The target is a cysteine-rich VLP domain-containing protein from Clostridia: MLKITPKQRTKINALVRRACCNCYKGNCLLLDDGEETKCVQLISRYGIYCNYFLKAVLPAEKELYAEILKQNGVIG

The starting antibody Fv, numbered sequentially along each chain, is: VH: QVQLQQWGAGLLKPSETLSLTCAVYGGSFRSYFWSWIRQPPGKGLEWIGEIVSLGTAIYNPSLKSRVTMSVDTSKNQFSLKVSSVTAADTAVYFCARRHRLYGGFDVWGKGTTVTVSS VL: QSVLTQPPSASGTPGQRVSISCSGSSSNIRHSDVWWYQQLPGTAPKLLIFQNNKRPSGVPDRFSGSKSGTSASLAISGLRSEDEADYYCAAHDLILVAFVFGTGTKVTVL

Folding the sequences together gives this model.
Amino acid sequence: MLKITPKQRTKINALVRRACCNCYKGNCLLLDDGEETKCVQLISRYGIYCNYFLKAVLPAEKELYAEILKQNGVIG
Amino acid sequence: QVQLQQWGAGLLKPSETLSLTCAVYGGSFRSYFWSWIRQPPGKGLEWIGEIVSLGTAIYNPSLKSRVTMSVDTSKNQFSLKVSSVTAADTAVYFCARRHRLYGGFDVWGKGTTVTVSS
Amino acid sequence: QSVLTQPPSASGTPGQRVSISCSGSSSNIRHSDVWWYQQLPGTAPKLLIFQNNKRPSGVPDRFSGSKSGTSASLAISGLRSEDEADYYCAAHDLILVAFVFGTGTKVTVL
């Protein structure tokens, strides 16, 4: 799990709400199997939990993504 | 038991567009990534991309400029197109299911052999 | 070029233990779960290991996985003739932003 700072969490939560096509009023349409389910990334405090967000949404924010990768030792 | 059935044209000429379809039987179409993976003769596996029921796709960046995936939720089907094929696109193409939370390809189609003539 | 490297082959006699390494990097194995797939001749791959060391229902406990640092390993204890197959590791790569497979290992039962 990639770890994030509180400042990055604020940016990530804003990014989820504006750019994740599965986010609807704070809930995840992919996890909804007949019952409303909160977005796991929005309720996370310390890391990147949602694989869809990690693969499809976050990398498009190149500076934020690179910052997170550097902090986690993925890149120098 | 979830099953994947796949079909499409197996013999192409260079510059043509490869088109494959995979149908999902016996399970939910939501909560999964629907993936395409290919294997050139005698070689390893290459992930092409995946799509979710809402129509959003993620592609292998090495192929992204030539690849399009789509879904038809009314038929529980997803499809792959690869434009401008060459001999390097000759492979067995598999559709597969990947669980969003557990991440593995836990159900596979039987494969479709695609040959691009030289 | 492959980002996950496996030995091209491994062999053993029935009853022996065979191990297959999977060498990656900080952009993949260190920060990703590792999956293993078995591909019997002429068939589609089958999920063998998920979350580094867990087995799906129906996979015998003689298959085991482990991960340490930037490397992973699959072990087959009590080798049987039906284990003769190709084996692939897989992980997510955070730089490539792609699911990547290892180079594959052909296991031969002698």

Every structure and every effect on binding described here is a computer prediction, not a measurement.

The first step changes R to L at heavy position 100, in CDR-H3, and the binder is now predicted to bind the target far more readily. The arginine rests against target L31, whereas the leucine lies against target L30 and its backbone forms a hydrogen bond with target N51. The surroundings adjust too: heavy S28 gains a hydrogen bond to target D33, heavy F33 meets target N51, and heavy E50 forms a salt bridge with target K55, while heavy T56 loses touch with target C21. A compact hydrocarbon side chain probably suits this leucine-bearing target loop better than a long, charged one, although the new polar contacts may share in the gain. This variant becomes the incumbent, the design on which further changes are made.

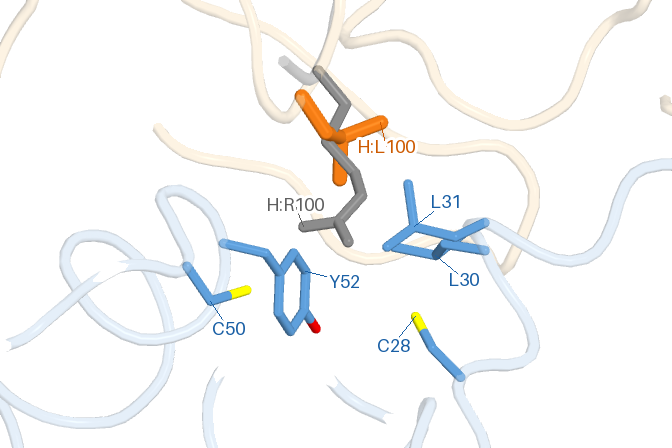
R to L at heavy position 100, with the old side chain in gray, the new one in orange, and target C28, L30, L31, C50 and Y52 in blue. These views use one predicted model apiece and draw its polar contacts as dashes; the discussion ignores those that don't recur across predictions.

Next comes T to V at heavy position 56, in CDR-H2, with essentially no change from the incumbent in predicted binding. The threonine both touches target Y52 and hydrogen bonds to it. Valine has nearly the same shape but no hydroxyl, so it keeps the contact and gives up the bond. Nearby, heavy L54 slips away from target L30. Neither loss seems costly, perhaps because a surface hydrogen bond often does little more than replace one with water. The incumbent keeps its threonine.

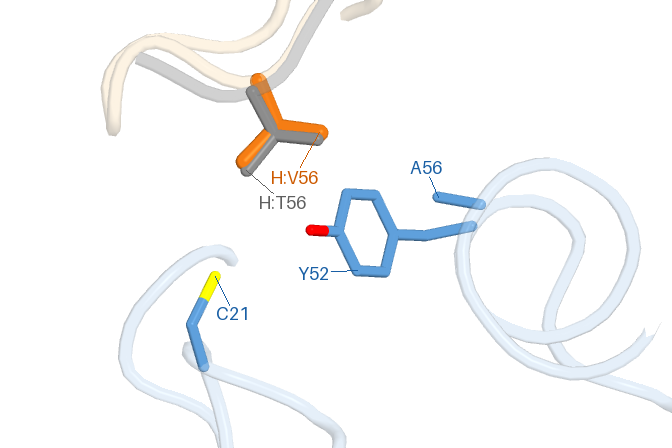
T to V at heavy position 56, beside target C21, Y52 and A56.

Modelled binding by the variant with S to N at heavy position 28 resembles that of the incumbent. In this part of CDR-H1, serine and asparagine each offer a hydrogen bond to target D33. One small polar side chain apparently stands in for the other, and the change is not carried forward.

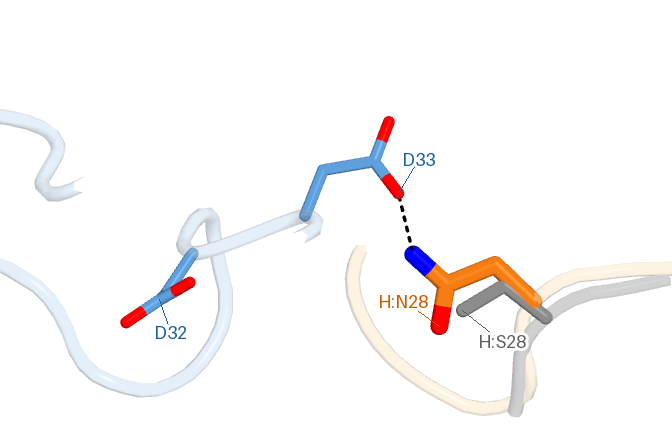
S to N at heavy position 28, near target D32 and D33.

With the incumbent as the baseline, L to S at heavy position 54 together with L to Y at light position 94 raises predicted affinity. In CDR-H2, heavy L54 leans on target N22 and L30, and the serine trades those contacts for a hydrogen bond to the asparagine. In CDR-L3, light L94 sits among target L2, L54, L69 and V74. The tyrosine retains target L2 and L54, along with the backbone hydrogen bond to target Y65, while light H31 loses contact with target V74.

Serine is a reasonable partner for an amide, and a broad aromatic ring may cover the target's leucines well. Still, the contacts alone do not make the gain obvious, and neither change can be credited separately. Both pass into the new incumbent.

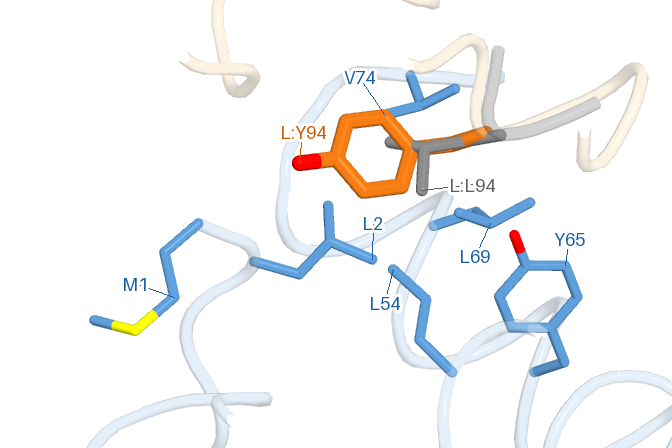
L to Y at light position 94, among target M1, L2, L54, Y65, L69 and V74.

The next step pairs V to L at heavy position 52 with H to I at light position 92, and the binder is now expected to bind far less readily. At heavy 52, in CDR-H2, leucine touches target L30 and Y52 just as valine does, but the neighbouring hydrogen bonds from heavy S54 to target N22 and from heavy T56 to target Y52 disappear. In CDR-L3, light H92 contacts target L54 and K55 and, in this comparison, hydrogen bonds to the lysine. Isoleucine merely rests against that lysine. The longer heavy side chain may displace its loop, or the target's charge may miss a polar neighbour, and the pairing leaves both possibilities open. Neither change is kept.

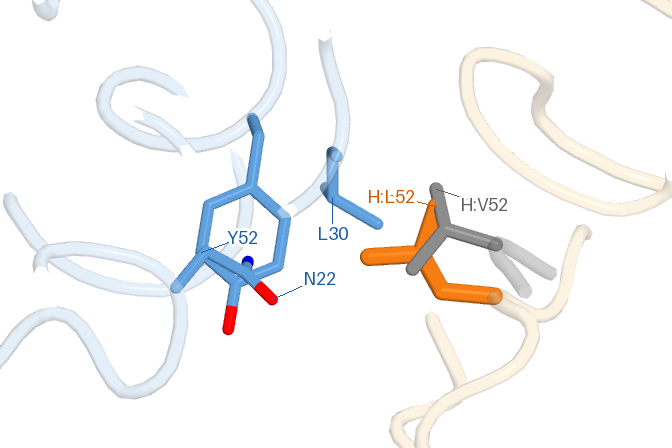
V to L at heavy position 52, with target N22, L30 and Y52.

For F to E at light position 99, in CDR-L3, the computed result is an improvement on the incumbent. The phenylalanine only grazes target K55, while the glutamate forms a salt bridge with it. That lysine already pairs with heavy E50, but it also lies near the positive charge of heavy R98, so added negative charge plausibly helps to balance the site. Light E99 joins the incumbent.

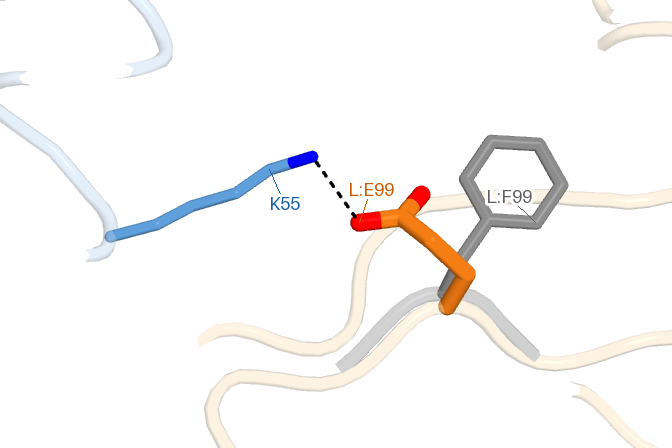
F to E at light position 99, next to target K55.

Predicted binding with Y to R at light position 94 trails far behind that of the incumbent. The arginine preserves the backbone hydrogen bond to target Y65 and the contact with target L2, but exchanges target L54 for L69. Light H31 also loses its backbone hydrogen bond with target M1. New contacts from heavy F33 to target K55, and from light S26 and H31 to target V74, do not compensate. The likely cost is placing a charged group among leucines, which cannot replace the water it sheds. Tyrosine stays.

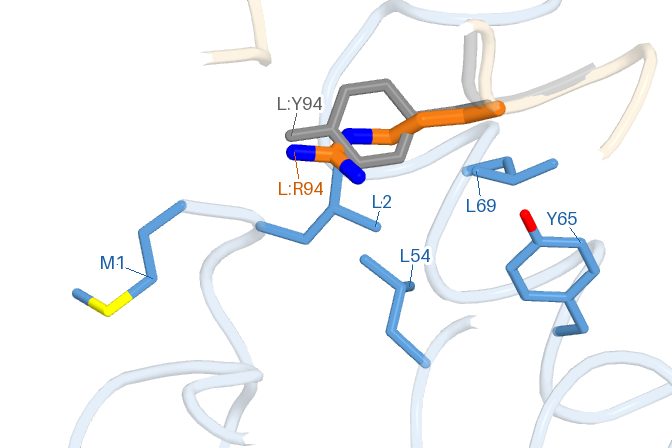
Y to R at light position 94, among target M1, L2, L54, Y65 and L69.

Against the incumbent, S to R at heavy position 31 keeps computed affinity at about baseline. This CDR-H1 residue bonds to target L30 backbone to backbone, an interaction that survives the exchange of side chains. The arginine additionally reaches target L31 and D33, but the benefit may be offset by the cost of restraining so flexible a residue. The serine is retained.

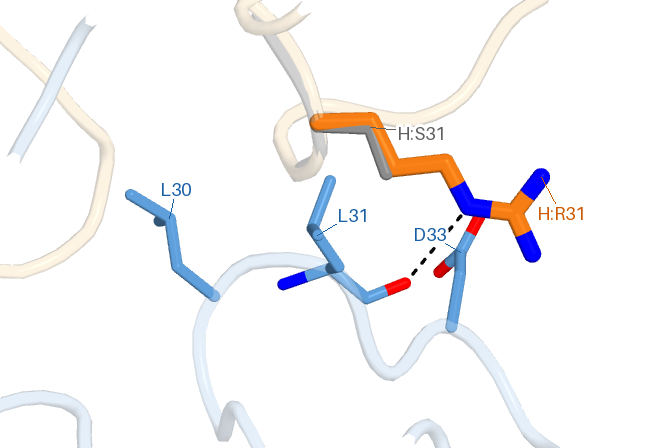
S to R at heavy position 31, beside target L30, L31 and D33.

With R to Y at heavy position 30 and L to I at heavy position 100, the binder is predicted to bind much as before. Heavy R30, in CDR-H1, donates a hydrogen bond to the backbone of target D32, whereas tyrosine only skims target L29, L30 and D32. In the incumbent, heavy L100 now nestles against target L30, L31 and Y52. Isoleucine loses the tyrosine contact but keeps the leucines and the backbone bond to target N51. Either branched hydrophobic residue seems acceptable there, though opposing effects of the two changes could be cancelling. The incumbent stands.

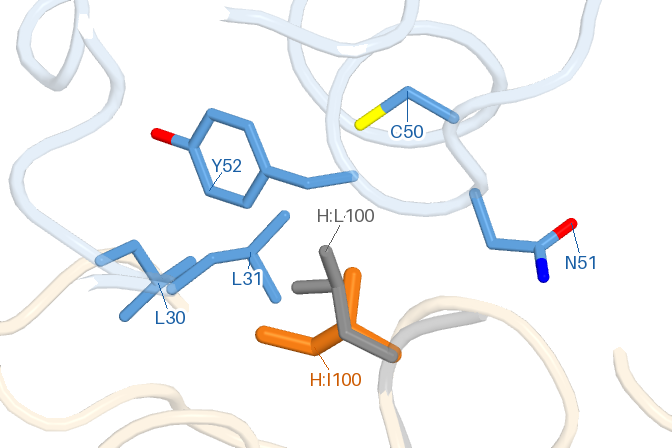
L to I at heavy position 100, with target L30, L31, C50, N51 and Y52.

Next is S to I at heavy position 31, for which modelled binding shows no real difference from the incumbent. The backbone bond with target L30 persists, and isoleucine adds a contact with target L31. Since small polar, charged and hydrophobic residues all fare alike, this position probably contributes mainly through its backbone. The change is set aside.

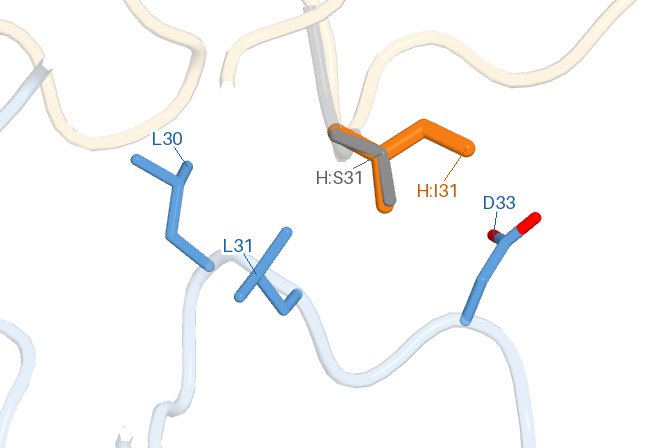
S to I at heavy position 31, near target L30, L31 and D33.

Expected binding by the variant with S to Q at heavy position 54 is close to that of the incumbent. Glutamine gives up the serine's hydrogen bond to target N22 and lies against target C21, while heavy F33 picks up a contact with target K55. The bond thus looks replaceable. This hints, without proving it, that light Y94 matters more than heavy S54 in their joint gain. Serine remains in place.

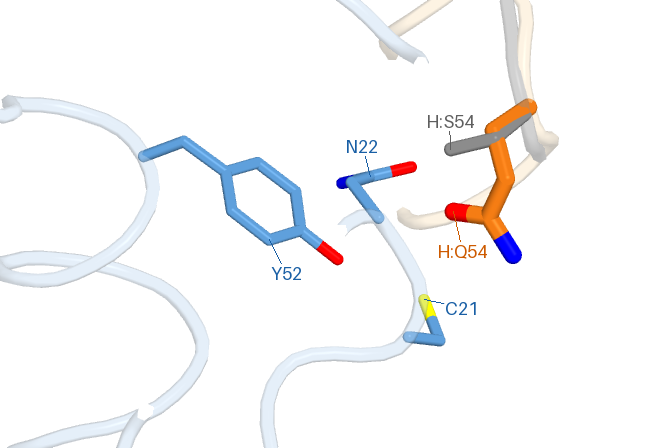
S to Q at heavy position 54, beside target C21, N22 and Y52.

Taking the incumbent as the baseline, H to T at light position 31, in CDR-L1, leaves predicted affinity about level. Histidine touches target L2 and N72 and hydrogen bonds to the backbone of the latter. The shorter threonine lets go of target N72 and sits against target M1 and L2, still bonded to the methionine backbone to backbone. Elsewhere, light S26 moves its hydrogen bond from the backbone of target G73 to that of V74, heavy F33 meets target K55, and heavy L100 gains a bond between its backbone and that of target N51. Losses and gains appear to balance, and the histidine is kept.

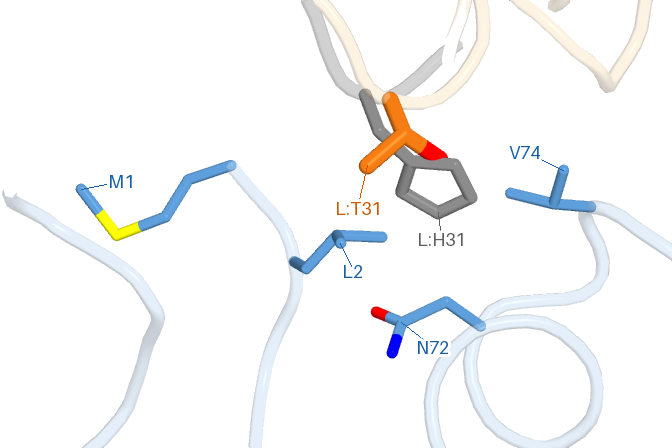
H to T at light position 31, with target M1, L2, N72 and V74.

After a change of S to A at heavy position 28, the binder is expected to bind about as readily as before. Alanine lacks the hydroxyl that bonds to target D33 and scarcely reaches that residue. Together with the asparagine result, this suggests that the hydrogen bond adds little, presumably because water serves the aspartate equally well. The incumbent is unchanged.

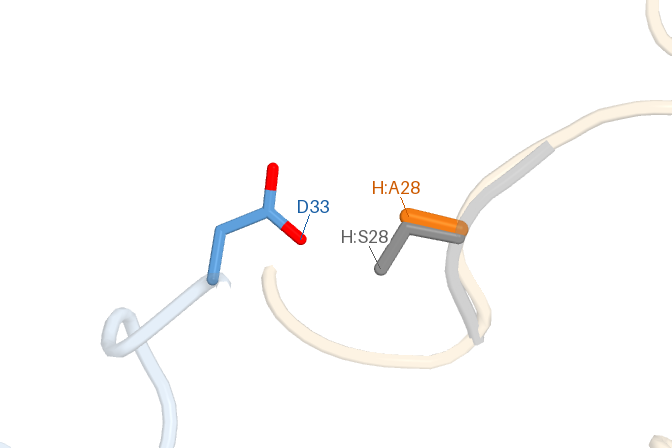
S to A at heavy position 28, next to target D33.

For L to M at heavy position 100 combined with Y to M at light position 94, the prediction is a regression from the incumbent. Heavy M100 holds on to target L30 and the backbone bond to target N51, but loses target L31 and Y52. Light M94 has the same partners as the tyrosine, touching target L2 and L54 and bonding through its backbone to target Y65. Methionine is hydrophobic but slender and flexible, so it may fill these sites less snugly than a branched or aromatic residue. The lost contacts are on the heavy side, yet either change could be responsible, and both are dropped.

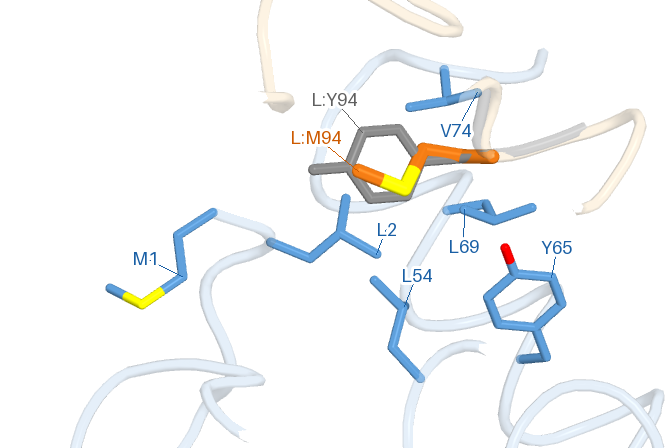
Y to M at light position 94, among target M1, L2, L54, Y65, L69 and V74.

Computed binding with Y to V at light position 94 and E to W at light position 99 falls far short of the incumbent's. The valine keeps the backbone bond to target Y65 and touches target L2, L69 and V74, but does not reach target L54. The tryptophan only brushes target K55, so the glutamate's salt bridge is gone. Light I95 also loses target I75, and new hydrogen bonds from heavy S31 to the backbone of target L30 and from light H92 to target K55 do not make up the difference. Losing the charge pair probably hurts, as the comparison with phenylalanine suggests, and removing the tyrosine ring may add to the cost. Neither change is adopted.

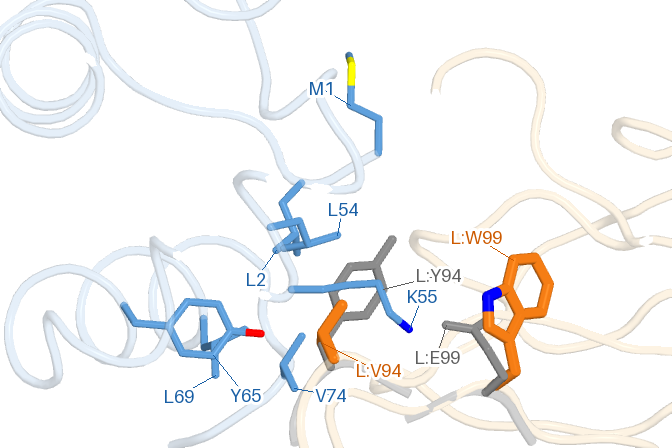
Y to V at light position 94 and E to W at light position 99, with target L2, L54, K55, Y65, L69 and V74.

The best design in the series carries heavy S54 and L100 with light Y94 and E99, and is predicted to bind far better than the start: VH: QVQLQQWGAGLLKPSETLSLTCAVYGGSFRSYFWSWIRQPPGKGLEWIGEIVSSGTAIYNPSLKSRVTMSVDTSKNQFSLKVSSVTAADTAVYFCARRHLLYGGFDVWGKGTTVTVSS VL: QSVLTQPPSASGTPGQRVSISCSGSSSNIRHSDVWWYQQLPGTAPKLLIFQNNKRPSGVPDRFSGSKSGTSASLAISGLRSEDEADYYCAAHDYILVAEVFGTGTKVTVL

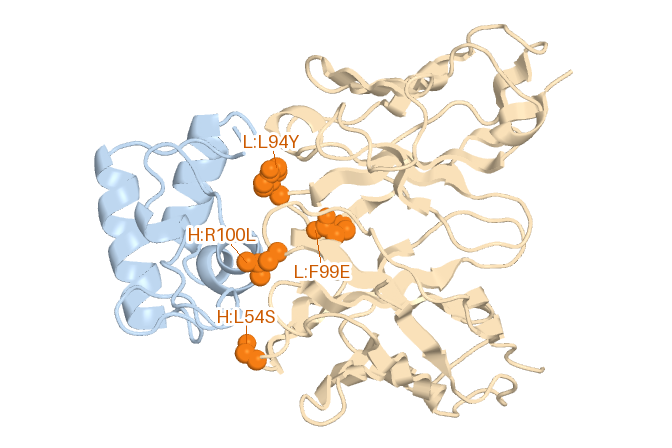
The whole final complex, with the target in pale blue, the binder in pale orange and the side chains that differ from the start as orange spheres.

The predictions favor a binder that covers the target's hydrophobic patches and answers the charge of target K55. Around target L30, L31 and Y52, they favor a branched hydrophobic residue at heavy 100, supported by heavy F33, V52 and L101. Against target L2 and L54, they favor an uncharged residue at light 94, with tyrosine present in the best variants. For target K55, they favor glutamate at light 99 alongside heavy E50.

Heavy 28, 31, 54 and 56 and light 31 tolerate the single changes tried, and adding contacts there brings no predicted gain. The things to avoid are arginine at heavy 100 or light 94 and an aromatic residue in place of light E99. On the less certain evidence of paired changes, the predictions also favor keeping heavy V52 and light H92, and avoiding methionine at heavy 100 and light 94 together.